Fitting an antibody to a mixed surface on Excinuclease ABC

A surface that mixes oily and polar groups poses an awkward chemical problem. A binder has to cover the hydrophobic side chains without stranding nearby charges and amides, which give up water when buried. This site on Excinuclease ABC from Candidatus Pelagibacterales, spread over helices and strands, posed that problem to an antibody Fv. All structures and binding effects here were predicted by evaluating computer-generated interfaces, and none was measured.

Target sequence: MHFVYLLISSGTKPNTYVGYTNDLFKRVTAHNSGKGAKYTRGRHWILAYYEIFKSKNLALKREHALKKNYKLRKSIKDNYLINL

Starting Fv: VH: EVQLQESGPSLVKPSQTLSLTCSVTGDLIRIFHWSWIRKFPGNKLEYMGYISRGGRTKYHPSLKSRISITRDTSKNQYYLQLNSVTTEDTATYYCASNGGQVWGAGTTVTVSS VL: DIVLTQSPATLSVTPGDSVSLSCRASQSVGSMLHWYQQKSHESPRLLIKYATLPDSGIPSRFSGSGSGTDFTLSINSVETEDFGMYFCQQAGSRTITFGGGTKLEIK

The two are predicted to dock like this:
Amino acid sequence: MHFVYLLISSGTKPNTYVGYTNDLFKRVTAHNSGKGAKYTRGRHWILAYYEIFKSKNLALKREHALKKNYKLRKSIKDNYLINL
Amino acid sequence: EVQLQESGPSLVKPSQTLSLTCSVTGDLIRIFHWSWIRKFPGNKLEYMGYISRGGRTKYHPSLKSRISITRDTSKNQYYLQLNSVTTEDTATYYCASNGGQVWGAGTTVTVSS
Amino acid sequence: DIVLTQSPATLSVTPGDSVSLSCRASQSVGSMLHWYQQKSHESPRLLIKYATLPDSGIPSRFSGSGSGTDFTLSINSVETEDFGMYFCQQAGSRTITFGGGTKLEIK
């Protein structure tokens, strides 16, 4: 099972982080314990969005598209925050 | 692969509690947000509510006084309870996950005396 | 609550036709509008999320457009498997709601 996900940092001006994994729970835990990406160290991250894919190639294509689409990432972030 | 299946009674009497179970294939119940949606006769859909990965719930305001969504992570199951049902609660009930990416097959519940 | 008004209620077409389905929100939902298809005796299927993003595996003939209050689902060259109900759903407020649906049927 393949996942593309978006994390939101806690605080008053949340940052976003987009990633790929085959183990979503383990990967989010790694980000919050400082064992994730360099960008995510030192912050608390909340899983705001994910998608499931049958193949790694489809997931990686979506990950790249999501990384390049600021308006979509903002919409996902705003949707998560309004539904807290 | 993720699969969802609803189970529960097909007939419930007015004033009783409707209880449904959503069974999830695999050990993924902690990772996903899970929701209940129903379709009334006449093809109208209603989003009833959800339970988040962390166990927080959010319910449609019209149902808030009589709905409960719970889970049991050890059984890979989500539950819907709807108290004090009337004939207006006759519908096909679906469980769904991940923003509607995965749906159960649905279960039809008739509320009739 | 945000009301979603879908039009037309029924759309009769011949396979090969191109169609547009409308969804109008009573208040702005930004881009937080999603489209679902439901065929007879099947569960709903997510087509388009966030107004324009196709879900994984959705055929390219489906596309979404719009923002704010006016949204369109377009189907280029309708195929026989496309007949059924189409619903919009908004998530731009605290209460998630669906539109009343458009029935796409064979002429």

Numbering runs sequentially along each chain, not by an antibody scheme, and binder residues are marked VH or VL. At the start, VH CDR1 lay against target Leu24, Phe25, Tyr50 and Ile52, while VL met the helix around target Asn79 and the charged pair Glu51 and Arg62. Each candidate was built from the best design so far, the parent, and compared with it.

The way I saw it, VL Lys49Met + VL Gly92Glu was a large predicted loss for binding. The framework lysine had formed a salt bridge with target Glu51, and the CDR3 glycine had grazed target Ile82. Removing a positive charge while adding a negative one left no reliable bound structure, so neither mutation could be singled out.

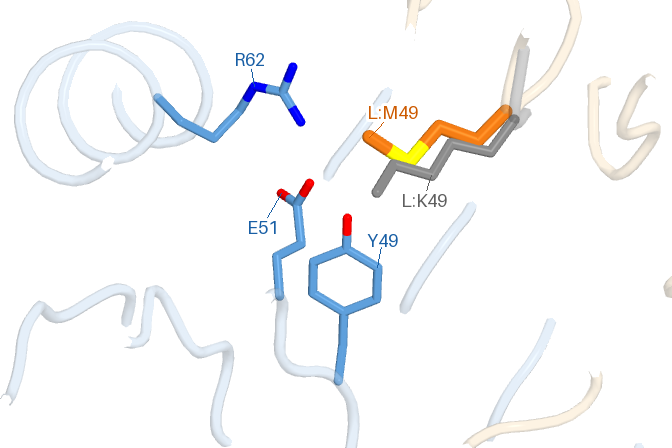
VL Lys49Met, overlaid on the parent's pose, with the old side chain gray, the new one orange, and target Tyr49, Glu51 and Arg62 blue. Each close-up shows one of several predicted models, with close polar atoms joined by dashes; the text follows the consensus of the predictions, so the two can differ.

VL Ala91Thr probably improved binding, going by the prediction. This CDR3 alanine had only brushed target Asn79 and Asn83. Threonine hydrogen-bonded to Asn79 and, through its backbone, to Asn83, although VH Lys58 lost its own bond to Asn83. A small hydroxyl-bearing side chain seemed to suit these amides, and the candidate became the parent.

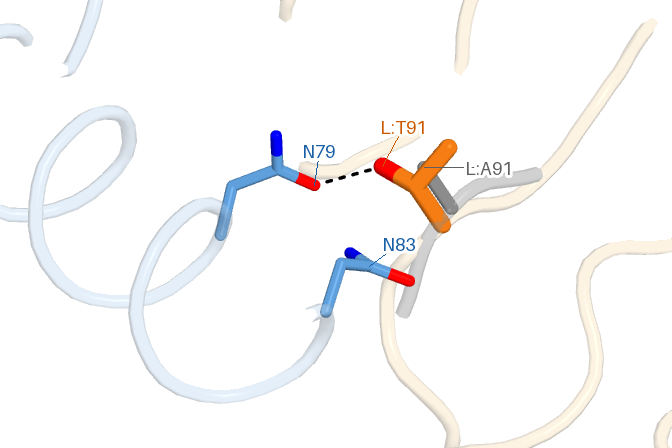
VL Ala91Thr beside target Asn79 and Asn83.

When VH Tyr50Phe + VL Tyr50Arg went into the binder, predicted affinity fell sharply. Both positions were in CDR2 loops. The VH tyrosine had hydrogen-bonded to the backbone of target Asn83, while the VL tyrosine had nestled among target Tyr49, Leu72, Ser75 and Ile76 and bonded to Asn79. Phenylalanine lacks the hydroxyl, and arginine brought charge to a largely oily patch. Either could have hurt, but the complex was too uncertain to tell.

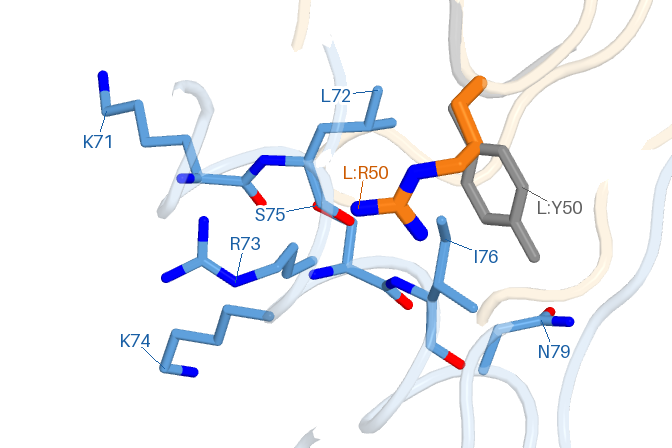
VL Tyr50Arg, overlaid on the parent's pose, near target Leu72, Ser75, Ile76 and Asn79.

As I read it, VL Tyr50Thr + VL Gly92Val was a major loss for modelled binding. Threonine held none of the tyrosine's contacts, valine only skimmed target Asn79, and the antibody sat differently on the target. I suspected the missing ring, though replacing a flexible glycine could also have disturbed the fit.

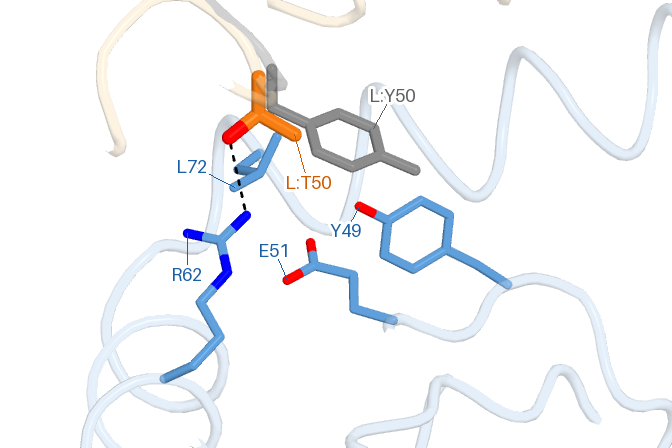
VL Tyr50Thr, with the parent overlaid on the new pose, near target Tyr49, Glu51, Arg62 and Leu72.

VH Ile31Arg + VL Met32Tyr was predicted to impair binding severely. In the CDR1 loops, the isoleucine had rested on target Leu24 and Phe25, and the methionine on target Asp78, Asn79 and Ile82. No dependable arrangement emerged for the candidate. Arginine looked a poor match for the isoleucine's hydrophobic partners, but this pair alone could not establish that.

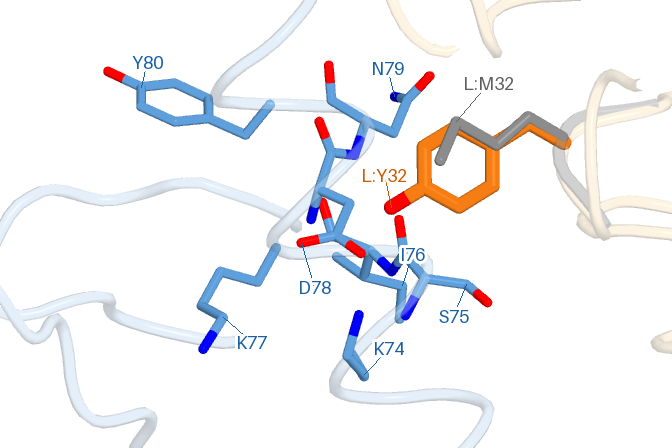
VL Met32Tyr, overlaid on the parent's pose, along target Lys74 through Tyr80.

With VH Gly54Asp + VL Met32Tyr in the binder, predicted affinity rose. The tyrosine lay against target Ser75, Asn79 and Ile82 and hydrogen-bonded to the Ser75 backbone, while the CDR2 aspartate, like the glycine, made no lasting contact. Contacts near the VH N terminus rearranged, and VH Asp27 reached target Phe25. The tyrosine offered the more visible explanation, and its presence here cast further suspicion on the previous candidate's arginine. Both mutations were carried forward.

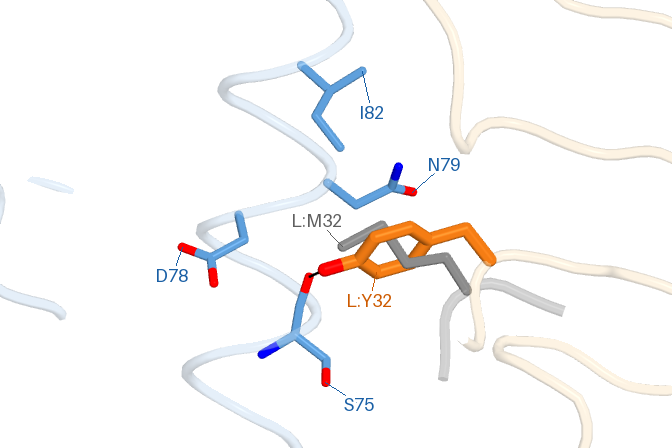
VL Met32Tyr beside target Ser75, Asp78, Asn79 and Ile82.

To my eye, VH Arg30Ile was a large loss for computed binding. Both side chains at this CDR1 position touched target Phe25, so the local contact did not explain it. Elsewhere, VH Val2 left target Phe3, VH Asp27 left target Phe25, and VH His33 lost a hydrogen bond to target Tyr80. That suggested a wider shift, which a new bond from VH Lys58 to the target Ile82 backbone did not offset.

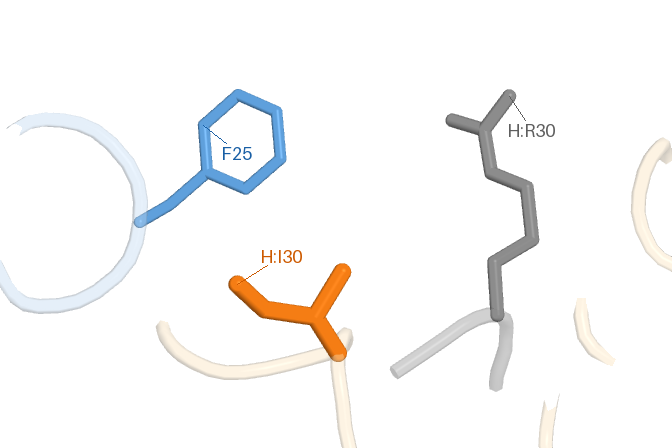
VH Arg30Ile, with the parent overlaid on the new pose, beside target Phe25.

VL Leu53Phe + VL Arg94Pro probably impaired binding, by the model's estimate. The CDR2 phenylalanine traded leucine's contact with target Arg62 for one with Leu72, while the CDR3 proline, like the arginine, stayed at the fringe near target Ile82. VH contacts with target Met1, Phe3 and Phe25 disappeared. Either the bulkier ring or a stiffer loop might have nudged the antibody.

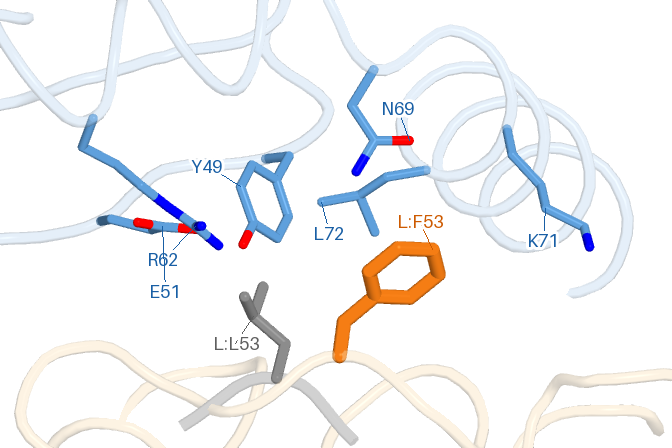
VL Leu53Phe among target Tyr49, Glu51, Arg62 and Leu72.

Once VH Ser97Tyr + VL Thr91Gln was introduced, expected affinity dropped steeply. These small CDR3 residues had made hydrogen bonds, serine to target Tyr50 and threonine to target Asn79 and Asn83. The candidate could not be placed with confidence, plausibly because larger side chains did not fit such close quarters.

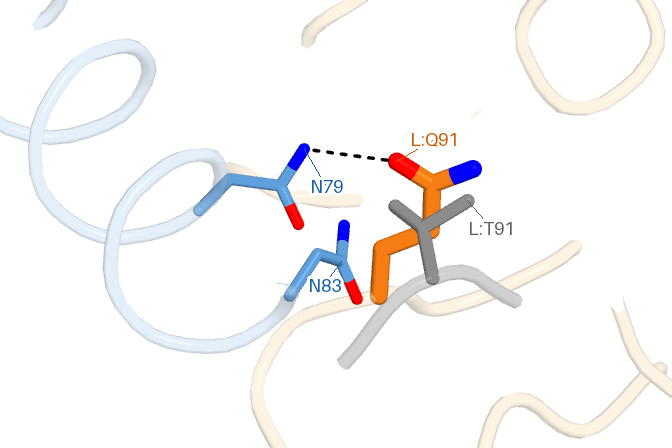
VL Thr91Gln beside target Asn79 and Asn83.

The way I saw it, VH Ile31Trp + VL Gly92Leu was a heavy predicted loss. In this parent the isoleucine had reached target Leu24, Phe25, Val28 and Leu47, but tryptophan retained only Leu24. The new leucine made just glancing contacts around target Ile82. The isoleucine's patch seemed to reward shape as well as oiliness, although the glycine replacement may have contributed.

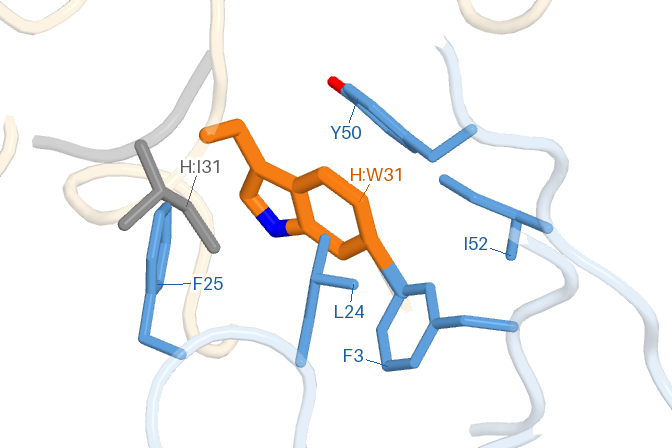
VH Ile31Trp, with the parent overlaid on the new pose, near target Phe3, Leu24, Phe25, Tyr50 and Ile52.

VH Arg53Gln + VL Tyr32Val was expected to impair binding. The CDR2 arginine had leaned on target Ile46, which glutamine scarcely reached. Valine kept target Asn79 but gave up the tyrosine's contacts with Ser75 and Ile82, including the hydrogen bond. Both replacements were shorter, so lost reach was a reasonable explanation.

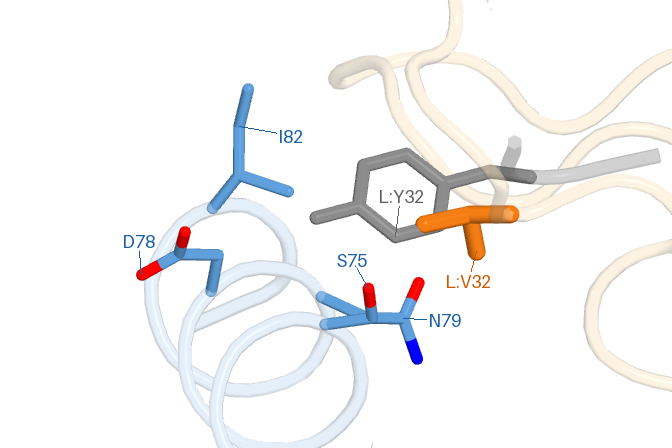
VL Tyr32Val beside target Ser75, Asp78, Asn79 and Ile82.

When VH Arg56Trp + VL Lys49Asn went in, modelled affinity fell. The CDR2 tryptophan found target Leu84, where arginine had made no stable contact. Asparagine lost the lysine's salt bridge to target Glu51, along with its like-charge approach to Arg62, and only brushed target Tyr49. The added packing apparently did not cover the pair's costs.

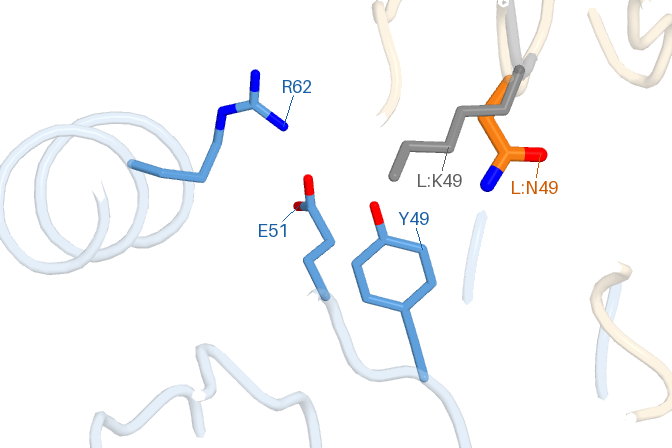
VL Lys49Asn near target Tyr49, Glu51 and Arg62.

In my reading, VL Pro54Leu + VL Asp55Met was a predicted gain for binding. Leucine preserved this CDR2 position's backbone hydrogen bond to target Arg62. The aspartate had sat close to the equally negative target Glu51, whereas methionine packed against it, plausibly relieving repulsion. VH Ser97 gained packing with target Tyr50, and the VL Ser93 backbone bonded to target Asn83. VL Lys49 lost both its salt bridge and its proximity to target Arg62, so that bridge was apparently dispensable here. This candidate became the parent.

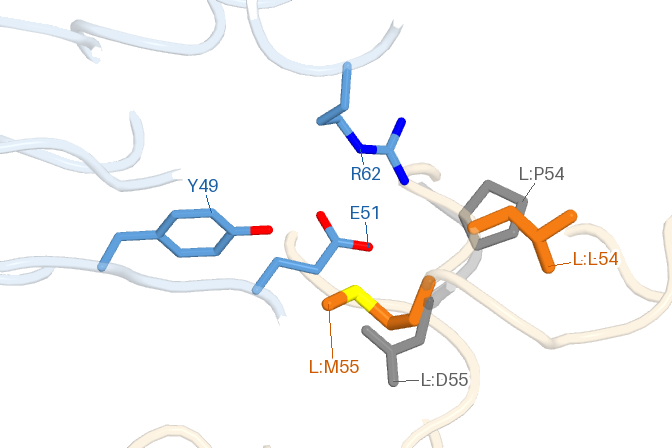
VL Pro54Leu + VL Asp55Met near target Tyr49, Glu51 and Arg62.

VH Gln101Tyr + VL Leu53Tyr probably impaired binding badly, according to the calculation. The VH CDR3 tyrosine still touched target Tyr50 but lacked glutamine's hydrogen bond to its backbone. The VL tyrosine kept target Leu72 and lost Arg62, echoing the earlier phenylalanine. Aromatic rings may have fitted poorly there, though neither was tested alone.

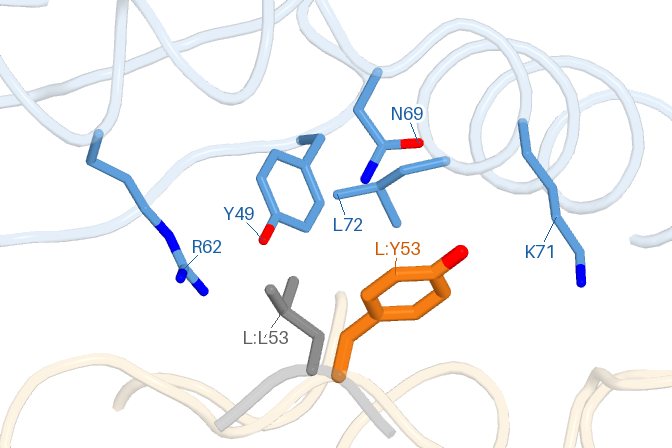
VL Leu53Tyr among target Tyr49, Arg62 and Leu72.

Putting VH Ile31Trp + VL Tyr50Leu into the binder lowered predicted affinity greatly. This time tryptophan held only target Phe25 from the isoleucine's patch. Leucine maintained contact with target Ile76 and Asn79 but lost target Tyr49. Both replacements were hydrophobic, yet each reached less of its patch, which likely mattered.

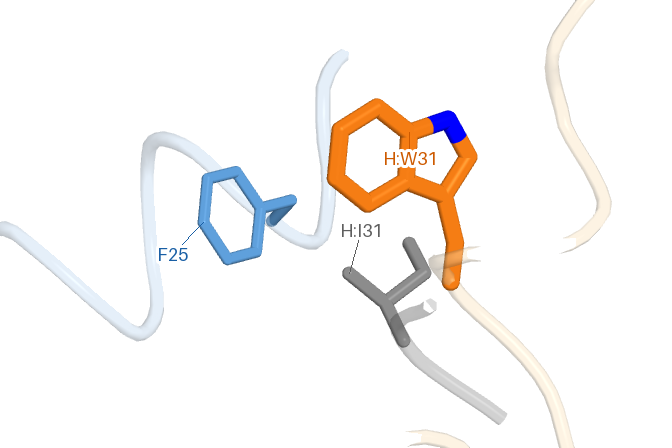
VH Ile31Trp, with the parent overlaid on the new pose, beside target Phe25.

As I saw it, VH Asp27Gly + VL Ser56Met was a large computed loss for binding. Glycine gave up the CDR1 aspartate's contact with target Phe25. The CDR2 serine had hydrogen-bonded through its backbone to target Glu51 and also bonded to the target Ile52 backbone, while methionine kept only the packing against target Phe53. Losing those bonds, loosening VH CDR1, or both could have accounted for the result.

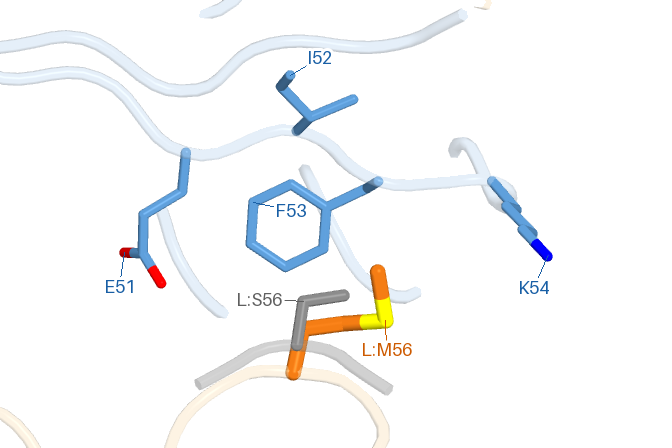
VL Ser56Met along target Glu51, Ile52, Phe53 and Lys54.

The best design overall carried VH Gly54Asp + VL Met32Tyr + VL Pro54Leu + VL Asp55Met + VL Ala91Thr. Its interface was confidently modelled, and it was predicted to bind far better than the starting antibody.

Final Fv: VH: EVQLQESGPSLVKPSQTLSLTCSVTGDLIRIFHWSWIRKFPGNKLEYMGYISRDGRTKYHPSLKSRISITRDTSKNQYYLQLNSVTTEDTATYYCASNGGQVWGAGTTVTVSS VL: DIVLTQSPATLSVTPGDSVSLSCRASQSVGSYLHWYQQKSHESPRLLIKYATLLMSGIPSRFSGSGSGTDFTLSINSVETEDFGMYFCQQTGSRTITFGGGTKLEIK

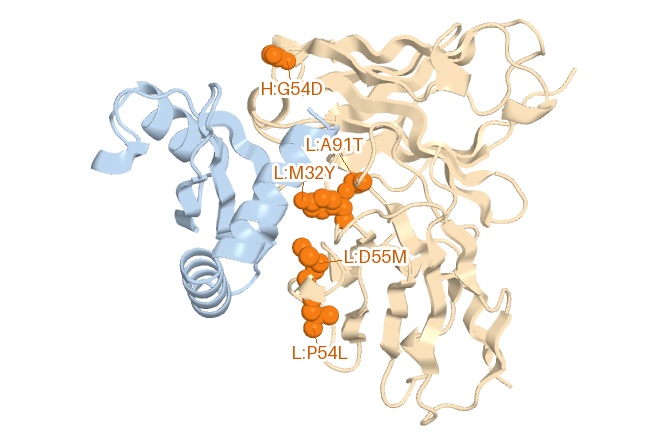
The whole final complex, with the target pale blue, the binder pale orange, and side chains that differ from the start as orange spheres.

Along the target helix from Ser75 to Asn83, the predictions favored tyrosines at VL 32 and VL 50 and a small hydrogen-bonding threonine at VL 91, the only gain traced to a single mutation. Near target Glu51 and Arg62, they favored leucines at VL 53 and VL 54, neutral methionine over aspartate at VL 55, and serine at VL 56. On the VH side, they favored isoleucine at 31 for the hydrophobic patch around target Phe25, arginine at VH 30, and hydrogen bonds from VH Ser97 and VH Gln101 to target Tyr50.

The predictions went against candidates with arginine or tryptophan at VH 31, aromatic rings at VL 53, bulkier replacements for the closely fitted hydrogen-bonding residues, or substitutions at VL Lys49, VL Tyr50 or VL Gly92. Those warnings came from paired mutations, so blame at any one position remained tentative. Overall, the modelled site preferred hydrophobic side chains sized to their patches, polar partners for its amides and backbone, and no acid beside target Glu51.